The target is a bacterial lyase.

Target sequence: MAVYDPASDLWQEWKLPGPAPRAYAVYVDENDIVWLSDFGGNAVVRFDPSSEEFSVFGLPDNPGNVRQIHGRPGEVWLPESAADRLVVIR

Starting nanobody binder, numbered sequentially along its chain: QLQLVESGGGLVQAGGSLRLSCTASGRTDEMGWFRQGPGKEREFVARIDWSDGSTYYADSVKGRFTISRDNAKNTLYLQMNSLKSEDTAVYYCAAFRRFGTRPSLYIMSWGKGTRVTVSS

Backbone model:
Amino acid sequence: MAVYDPASDLWQEWKLPGPAPRAYAVYVDENDIVWLSDFGGNAVVRFDPSSEEFSVFGLPDNPGNVRQIHGRPGEVWLPESAADRLVVIR
Amino acid sequence: QLQLVESGGGLVQAGGSLRLSCTASGRTDEMGWFRQGPGKEREFVARIDWSDGSTYYADSVKGRFTISRDNAKNTLYLQMNSLKSEDTAVYYCAAFRRFGTRPSLYIMSWGKGTRVTVSS
């Protein structure tokens, strides 16, 4: 994953956690947290750009195949297209 | 997943012109071009705000390149004039998502690139 800084004209890249990450969906929440679905790890990845910290949340179904991520303040919604389930993180 | 498809690359003589296109499969906040020359790191070329059309250019291309968009076709353009041998590179389309408070841009996707070769 990468972030471009127009003021410095530089970008930073971070290696996604896990041995074979396969990022698919992305959502940026109200606190500038980046949420990614990782098909390789069957997980949702949380990245805080200010701390540069990753958190990994395994999906309850394998495969979950979260193809879209949506949200509202305090909630991140994770439709598992492979399992016909809707997961929420509060 | 956001798909980006570039086209318009080719061989052109110095002083010539070329127009690149990039079609996006979905919504973006900004789009832009980066390039990677032989033996060099990928560098910023230009970007455009998808809503208001504000443009930003690297100093090395300012006055020679023009970035534009067609919102109806969801297509980004780069008009490259007065081409120089140092413009030889693979040109990558990029799509960005804004953060709410940070001034930086999340890079949603890259295109596969289109090659531009400027001969002397």

All structures and outcomes here are predictions from a modelled interface, not measurements.

## Trial 1

Problem: The starting design is the first parent. How does it fare with G100→S in its third hypervariable loop, CDR3?

Solution: The variant ranks lower. In the parent, G100 hydrogen-bonds through its backbone to target D32. Serine could in principle keep that bond, but the variant has no reliable modelled pose, so the contacts leave the loss unexplained.

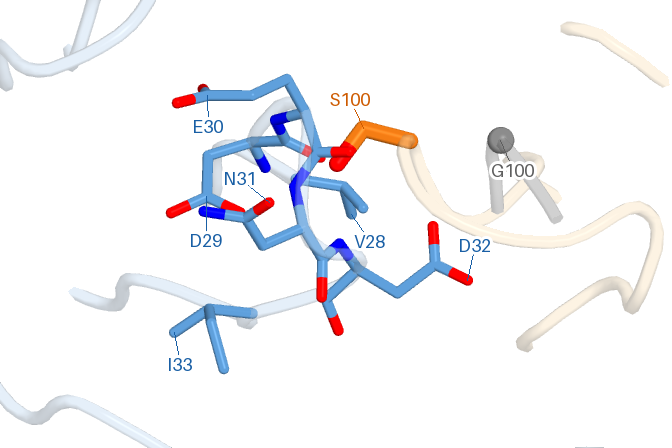
G100→S on the parent's pose, with the old residue in gray, the new one in orange and target residues V28 to I33 in blue. Only one of the repeated predictions is pictured each time, with dashes for its possible hydrogen bonds; the text counts only contacts that most of the models share.

## Trial 2

Problem: What follows from S104→D, which adds a negative charge to the binder's CDR3?

Solution: It is a predicted loss. Binder S104 only grazes target V3, Y4, D5 and P6. The variant cannot be placed with confidence, though repulsion between the new carboxylate and target D5 is one possible cause.

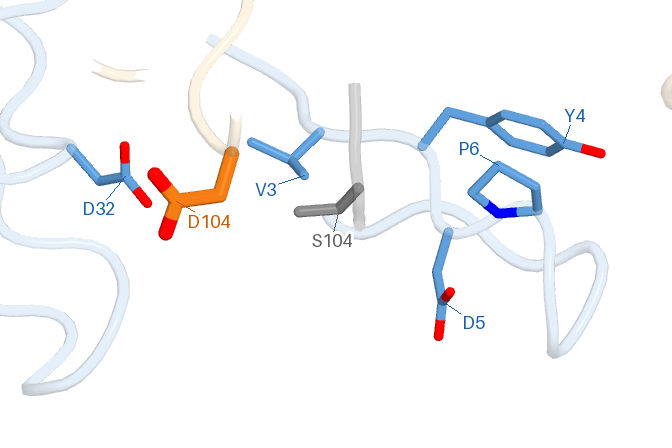
S104→D on the parent's pose, beside target V3, Y4, D5 and P6.

## Trial 3

Problem: F99→S trades an aromatic ring in CDR3 for a small hydroxyl side chain. Where does this variant rank?

Solution: It ranks lower than the parent. Binder F99 rests against target V3, V28, D32, V34 and P49, a mostly nonpolar patch. The variant's pose is uncertain, but serine is probably too small and polar to cover that surface.

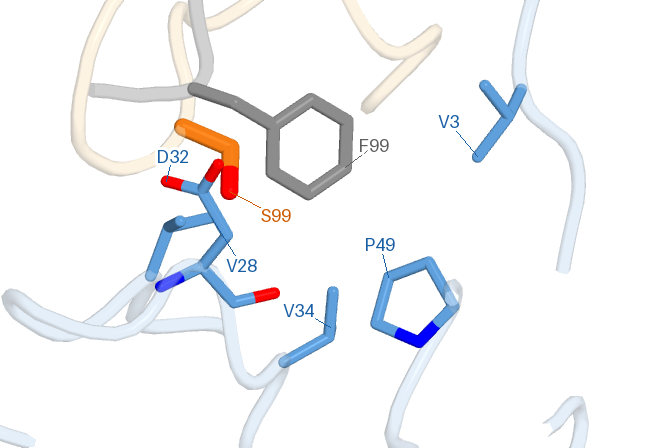
F99→S on the parent's pose, among target V3, V28, D32, V34 and P49.

## Trial 4

Problem: What is the effect of F96→Y, which adds a hydroxyl to a ring at the base of the binder's CDR3?

Solution: The replacement is predicted to be deleterious. Binder F96 lies against target Y4. Tyrosine keeps the ring, so the cost may come from fitting or burying its hydroxyl, although there is no dependable pose to check this against.

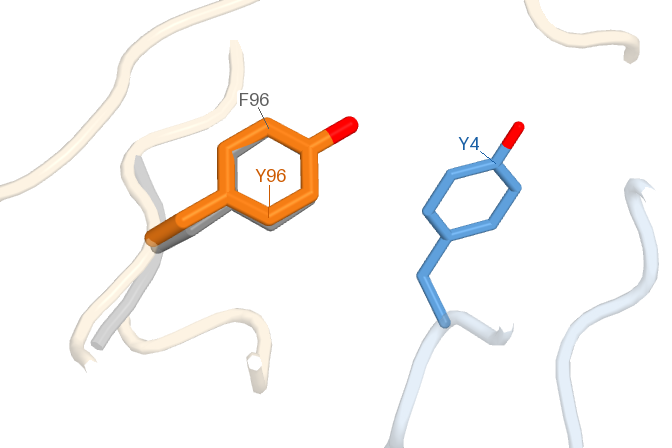
F96→Y on the parent's pose, next to target Y4.

## Trial 5

Problem: R102→K exchanges one positive side chain in CDR3 for another. How does the binder respond?

Solution: The result is a predicted loss. Binder R102 makes a backbone hydrogen bond to target D32 and leans on both D32 and P49. The lysine variant's contacts are unresolved. Since the charge is retained, arginine's reach or its flat guanidinium group may be what matters.

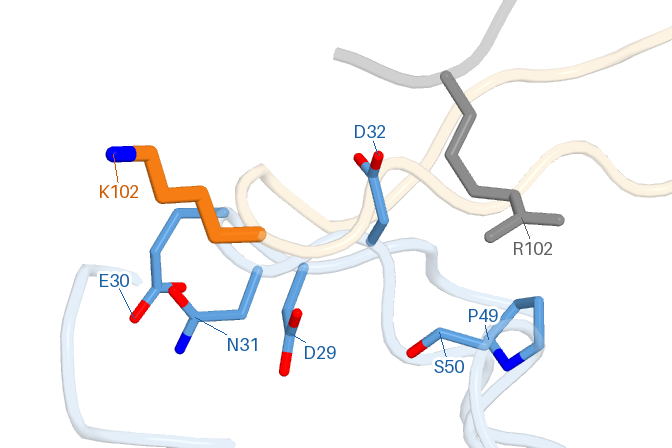
R102→K on the parent's pose, with target D29 to D32, P49 and S50.

## Trial 6

Problem: How does Y106→W, which enlarges an aromatic side chain in CDR3, compare with the parent?

Solution: It ranks lower. Binder Y106 sits on M1, V26 and V34, hydrophobic residues in the target's strands. Tryptophan suits that chemistry, but its double ring may be too bulky for the space. The model gives no trustworthy placement for it.

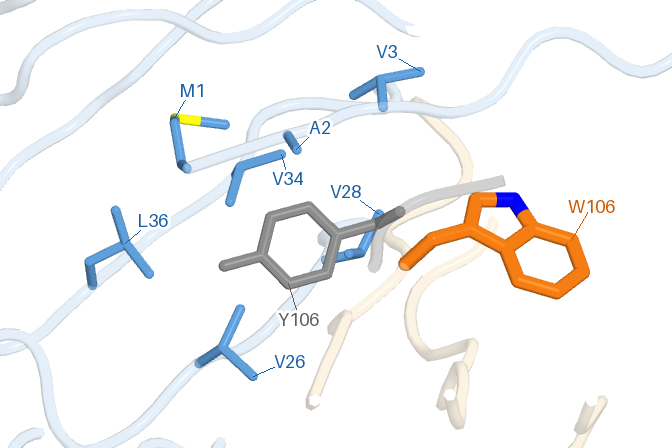
Y106→W on the parent's pose, near target M1, V26, V28 and V34.

## Trial 7

Problem: L105→V shortens an aliphatic side chain in the binder's CDR3. What is the predicted effect?

Solution: It is predicted to be deleterious. Binder L105 forms a backbone-to-backbone hydrogen bond with target Y4 and touches target P6. Valine branches closer to the main chain and reaches less far, which might disturb either contact, but the variant's geometry remains uncertain.

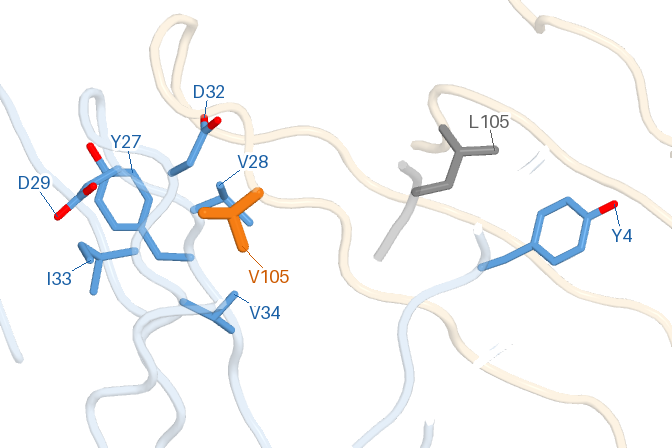
L105→V on the parent's pose, with target Y4, V28, D32 and V34.

## Trial 8

Problem: What happens when P103→L replaces a proline in the middle of CDR3?

Solution: The design ranks lower. Binder P103 only brushes target P6, so direct contact explains little, and the variant has no convincing pose. Proline's constrained backbone may help shape the loop for its neighbours.

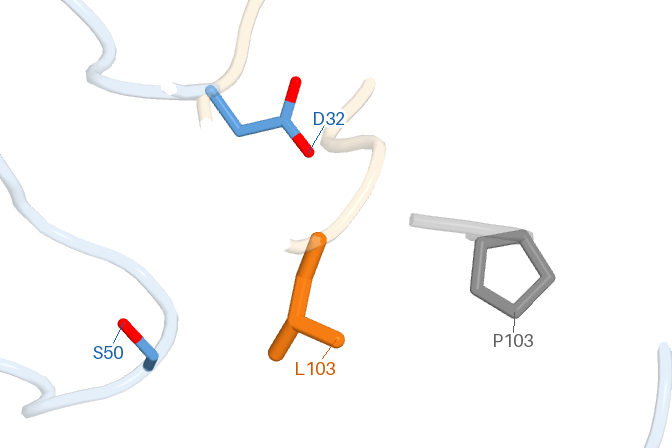
P103→L on the parent's pose, with target D32 and S50.

## Trial 9

Problem: R102→S puts a short, neutral side chain into the binder's CDR3. How does it fare?

Solution: This is a predicted loss. Serine could offer the backbone bond that binder R102 makes to target D32, but hardly the same packing against target D32 and P49. Although no firm pose emerges, the serine and lysine results together suggest a preference for arginine's shape.

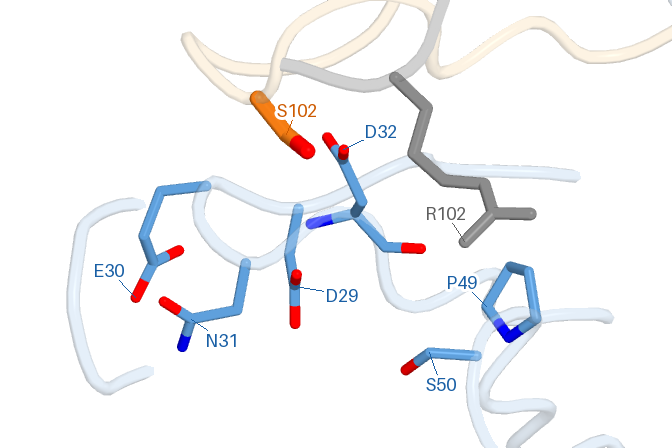
R102→S on the parent's pose, near target D29 to D32, P49 and S50.

## Trial 10

Problem: Where does the binder rank with F99→N, an amide in place of the ring?

Solution: It ranks lower. The parent's F99 covers the patch around target V3, V28, V34 and P49, whereas the variant cannot be reliably positioned. With both serine and asparagine disfavored, the site appears to need a large nonpolar group.

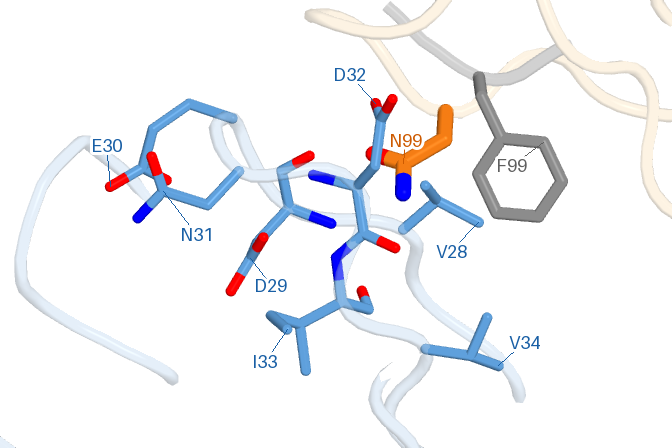
F99→N on the parent's pose, beside target residues V28 to V34.

## Trial 11

Problem: R47→V places a small hydrophobic residue at the edge of the binder's CDR2. What is the outcome?

Solution: The outcome is a predicted loss. Binder R47 meets P6 in a target loop, through packing and not charge pairing. Valine may be too short to reach it, though the variant's own contacts are unknown.

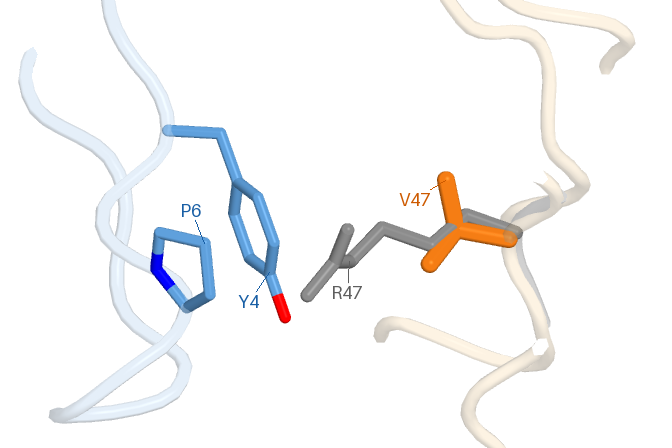
R47→V on the parent's pose, with target Y4 and P6.

## Trial 12

Problem: What do R47→W and F96→N do when made together in the binder?

Solution: The pair is predicted to be deleterious. In the parent, R47 touches target P6 and F96 touches target Y4. Tryptophan might crowd the first site, and asparagine gives up aromatic packing at the second. With two replacements and no credible pose, the loss cannot be assigned to either.

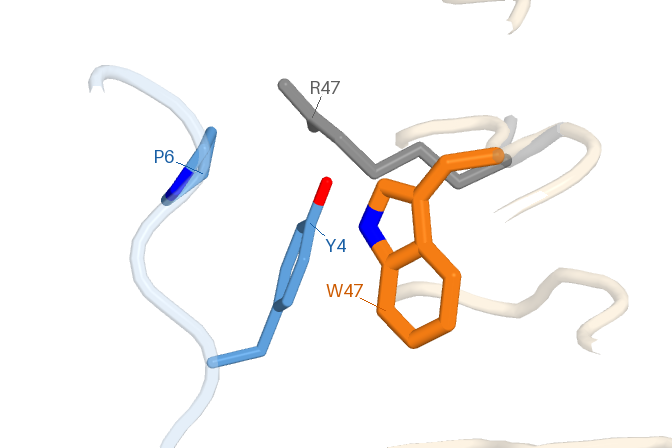
R47→W on the parent's pose, beside target Y4 and P6.

## Trial 13

Problem: How does the ranking respond to T101→P in the binder's CDR3?

Solution: The variant ranks lower. Binder T101 hydrogen-bonds to target D32 through both its backbone and its side chain. Proline has neither an amide hydrogen nor a hydroxyl, so it probably cannot hold D32 in the same way. Its actual placement is unsettled.

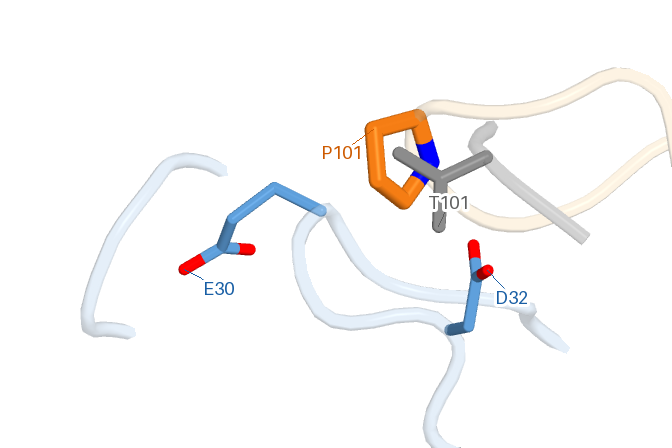
T101→P on the parent's pose, near target E30 and D32.

## Trial 14

Problem: S104→R adds a long, positive side chain to CDR3. What does the model predict?

Solution: It predicts a loss. Binder S104 has only glancing contact with target V3 to P6. Arginine might have paired with target D5, but no well-defined complex results. Since aspartate also ranks lower, limited room is a simpler explanation than charge.

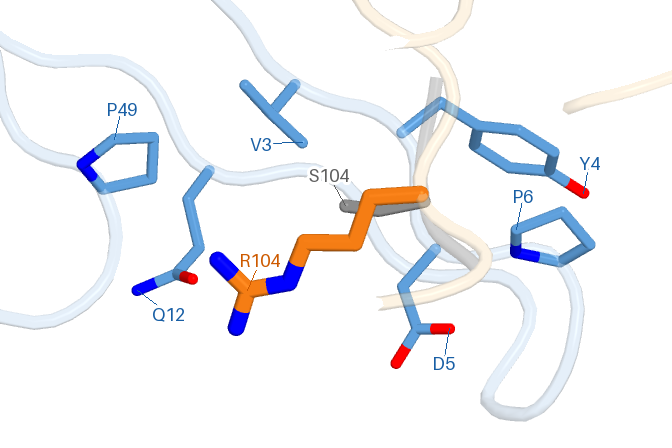
S104→R on the parent's pose, with target V3 to P6, Q12 and P49.

## Trial 15

Problem: G100→P swaps a flexible CDR3 residue for a constrained one. How does it compare with the parent, still the starting design?

Solution: It ranks higher and becomes the new parent. Binder P100 gives up glycine's backbone bond to target D32 and packs against target V28 instead.

The binder also shifts on the target. Its R42 trades packing against target W11 for a salt bridge with E13, and its F44 moves from target Y4 to W11. Target Y4 gains contact with binder R47 and loses it with binder F34. The predicted gain could reflect the new nonpolar contact, a stiffer loop or this wider rearrangement.

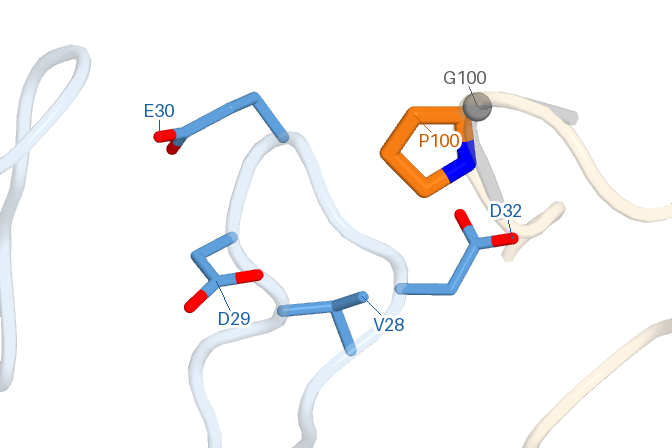
G100→P, with target V28, D29, E30 and D32.

## Trial 16

Problem: What is the joint effect of P100→N and T101→K, at adjacent positions in the binder's CDR3?

Solution: Together they give a predicted gain, and both are carried forward. Binder N100 loses proline's contact with target V28, but hydrogen-bonds to the backbone of target D29 and restores the backbone bond to D32. Binder K101 keeps its own backbone bond to target D32, and replaces threonine's side-chain bond to D32 with bonds to target N31 and the backbone of E30.

A broader hydrogen-bond network plausibly suits this polar, acidic turn, as may lysine's positive charge. Neither replacement is tested alone on this parent, so the credit belongs to the pair.

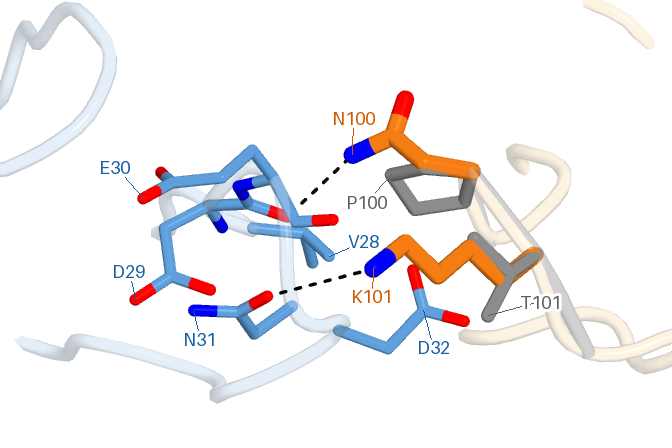
P100→N and T101→K, beside target residues V28 to D32.

## Trial 17

Problem: Y106→L exchanges an aromatic side chain in CDR3 for an aliphatic one. How does the design fare?

Solution: The replacement is predicted to be beneficial and joins the parent. Before it, binder Y106 touches target M1, V26 and V28, whereas L106 touches target M1 and V34. Elsewhere, binder R42 gains a backbone hydrogen bond to target W11, binder S104 settles against target D5, and binder W110 meets target W11.

Given the earlier loss with tryptophan, a compact hydrophobic residue may fit this patch best and let the rest of the binder sit closer.

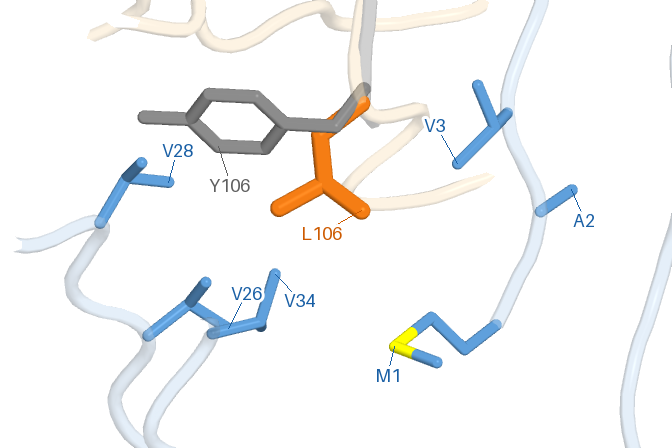
Y106→L, among target M1, A2, V3, V26, V28 and V34.

## Trial 18

Problem: Where does the binder rank after K101→G, which leaves this CDR3 position without a side chain?

Solution: It ranks far lower, and the parent keeps its lysine. In this parent, K101 hydrogen-bonds to target N31 and, through its backbone, to target D32. Glycine removes the side-chain donor and the charge, and may loosen the loop. The variant lacks a reliable pose, so these explanations cannot be separated.

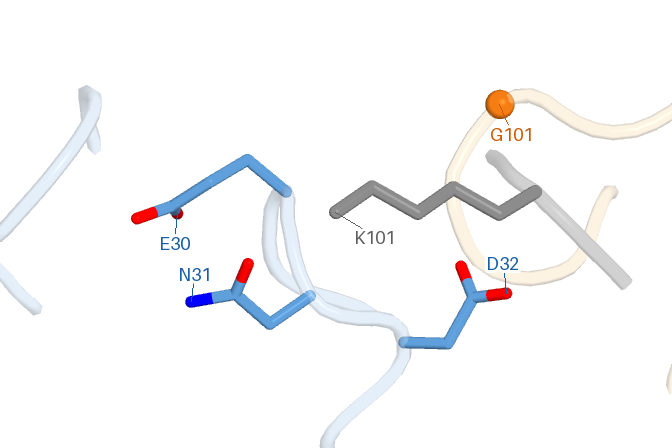
K101→G on the parent's pose, with target E30, N31 and D32.

## Trial 19

Problem: What results from combining F96→K and R97→I at the base of the binder's CDR3?

Solution: The combination is a large predicted loss and is not kept. Binder F96 packs against target Y4, while binder R97 only skims target V26, Y27 and V28. Losing the ring is a plausible cause, consistent with the other variants at position 96. However, the new pose is uncertain and R97→I is never tested alone.

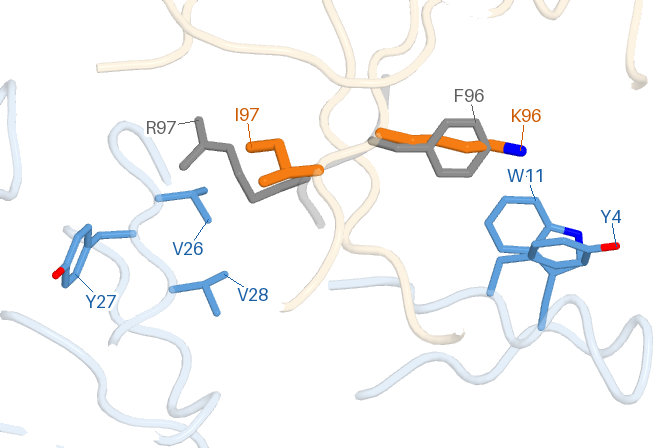
F96→K and R97→I, with target Y4, W11, V26, Y27 and V28.

## What the predictions favor

The best design is that of trial 17, which ranks far higher than the start and has a moderately confident predicted interface. It differs from the start by G100→N, T101→K and Y106→L.

Final sequence: QLQLVESGGGLVQAGGSLRLSCTASGRTDEMGWFRQGPGKEREFVARIDWSDGSTYYADSVKGRFTISRDNAKNTLYLQMNSLKSEDTAVYYCAAFRRFNKRPSLLIMSWGKGTRVTVSS

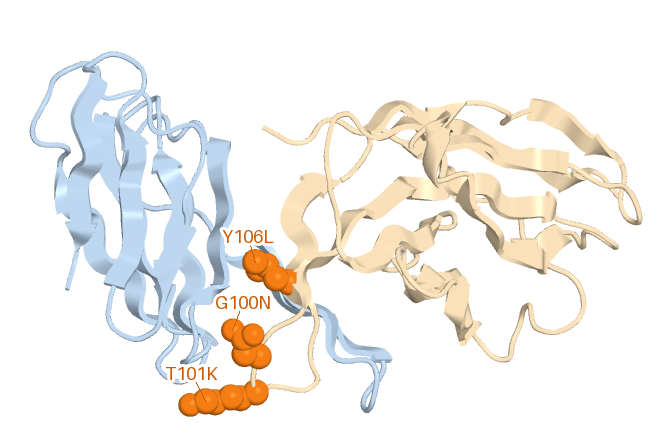
The whole final complex, with the target in pale blue, the binder in pale orange and side chains that differ from the start as orange spheres.

The predictions favor a CDR3 that covers the target's nonpolar surface with well-sized hydrophobic groups. This means phenylalanine at binder position 99 against target V3, V28, V34 and P49, leucine at 106 against target M1 and V34, and phenylalanine at 96 against target Y4.

At the target's acidic turn, D29 to D32, they favor hydrogen-bonding residues. Binder N100, K101 and R102 all bond to target D32 through their backbones, while their side chains reach target D29, N31 and P49 respectively.

Binder L105 and I107 pair backbone to backbone with target Y4 and A2. Around them, binder F34 and F44 pack against target Y4, binder F34, R42 and W110 meet target W11, and binder R47 reaches target P6.

In the binder, the predictions disfavor small polar residues at 99, serine at 100, proline or glycine at 101, larger charged residues at 104 and tryptophan at 106. They also favor keeping R47 and P103. Even the conservative replacements F96→Y, R102→K and L105→V rank lower, which suggests that side-chain shape matters at these positions as well as chemical class.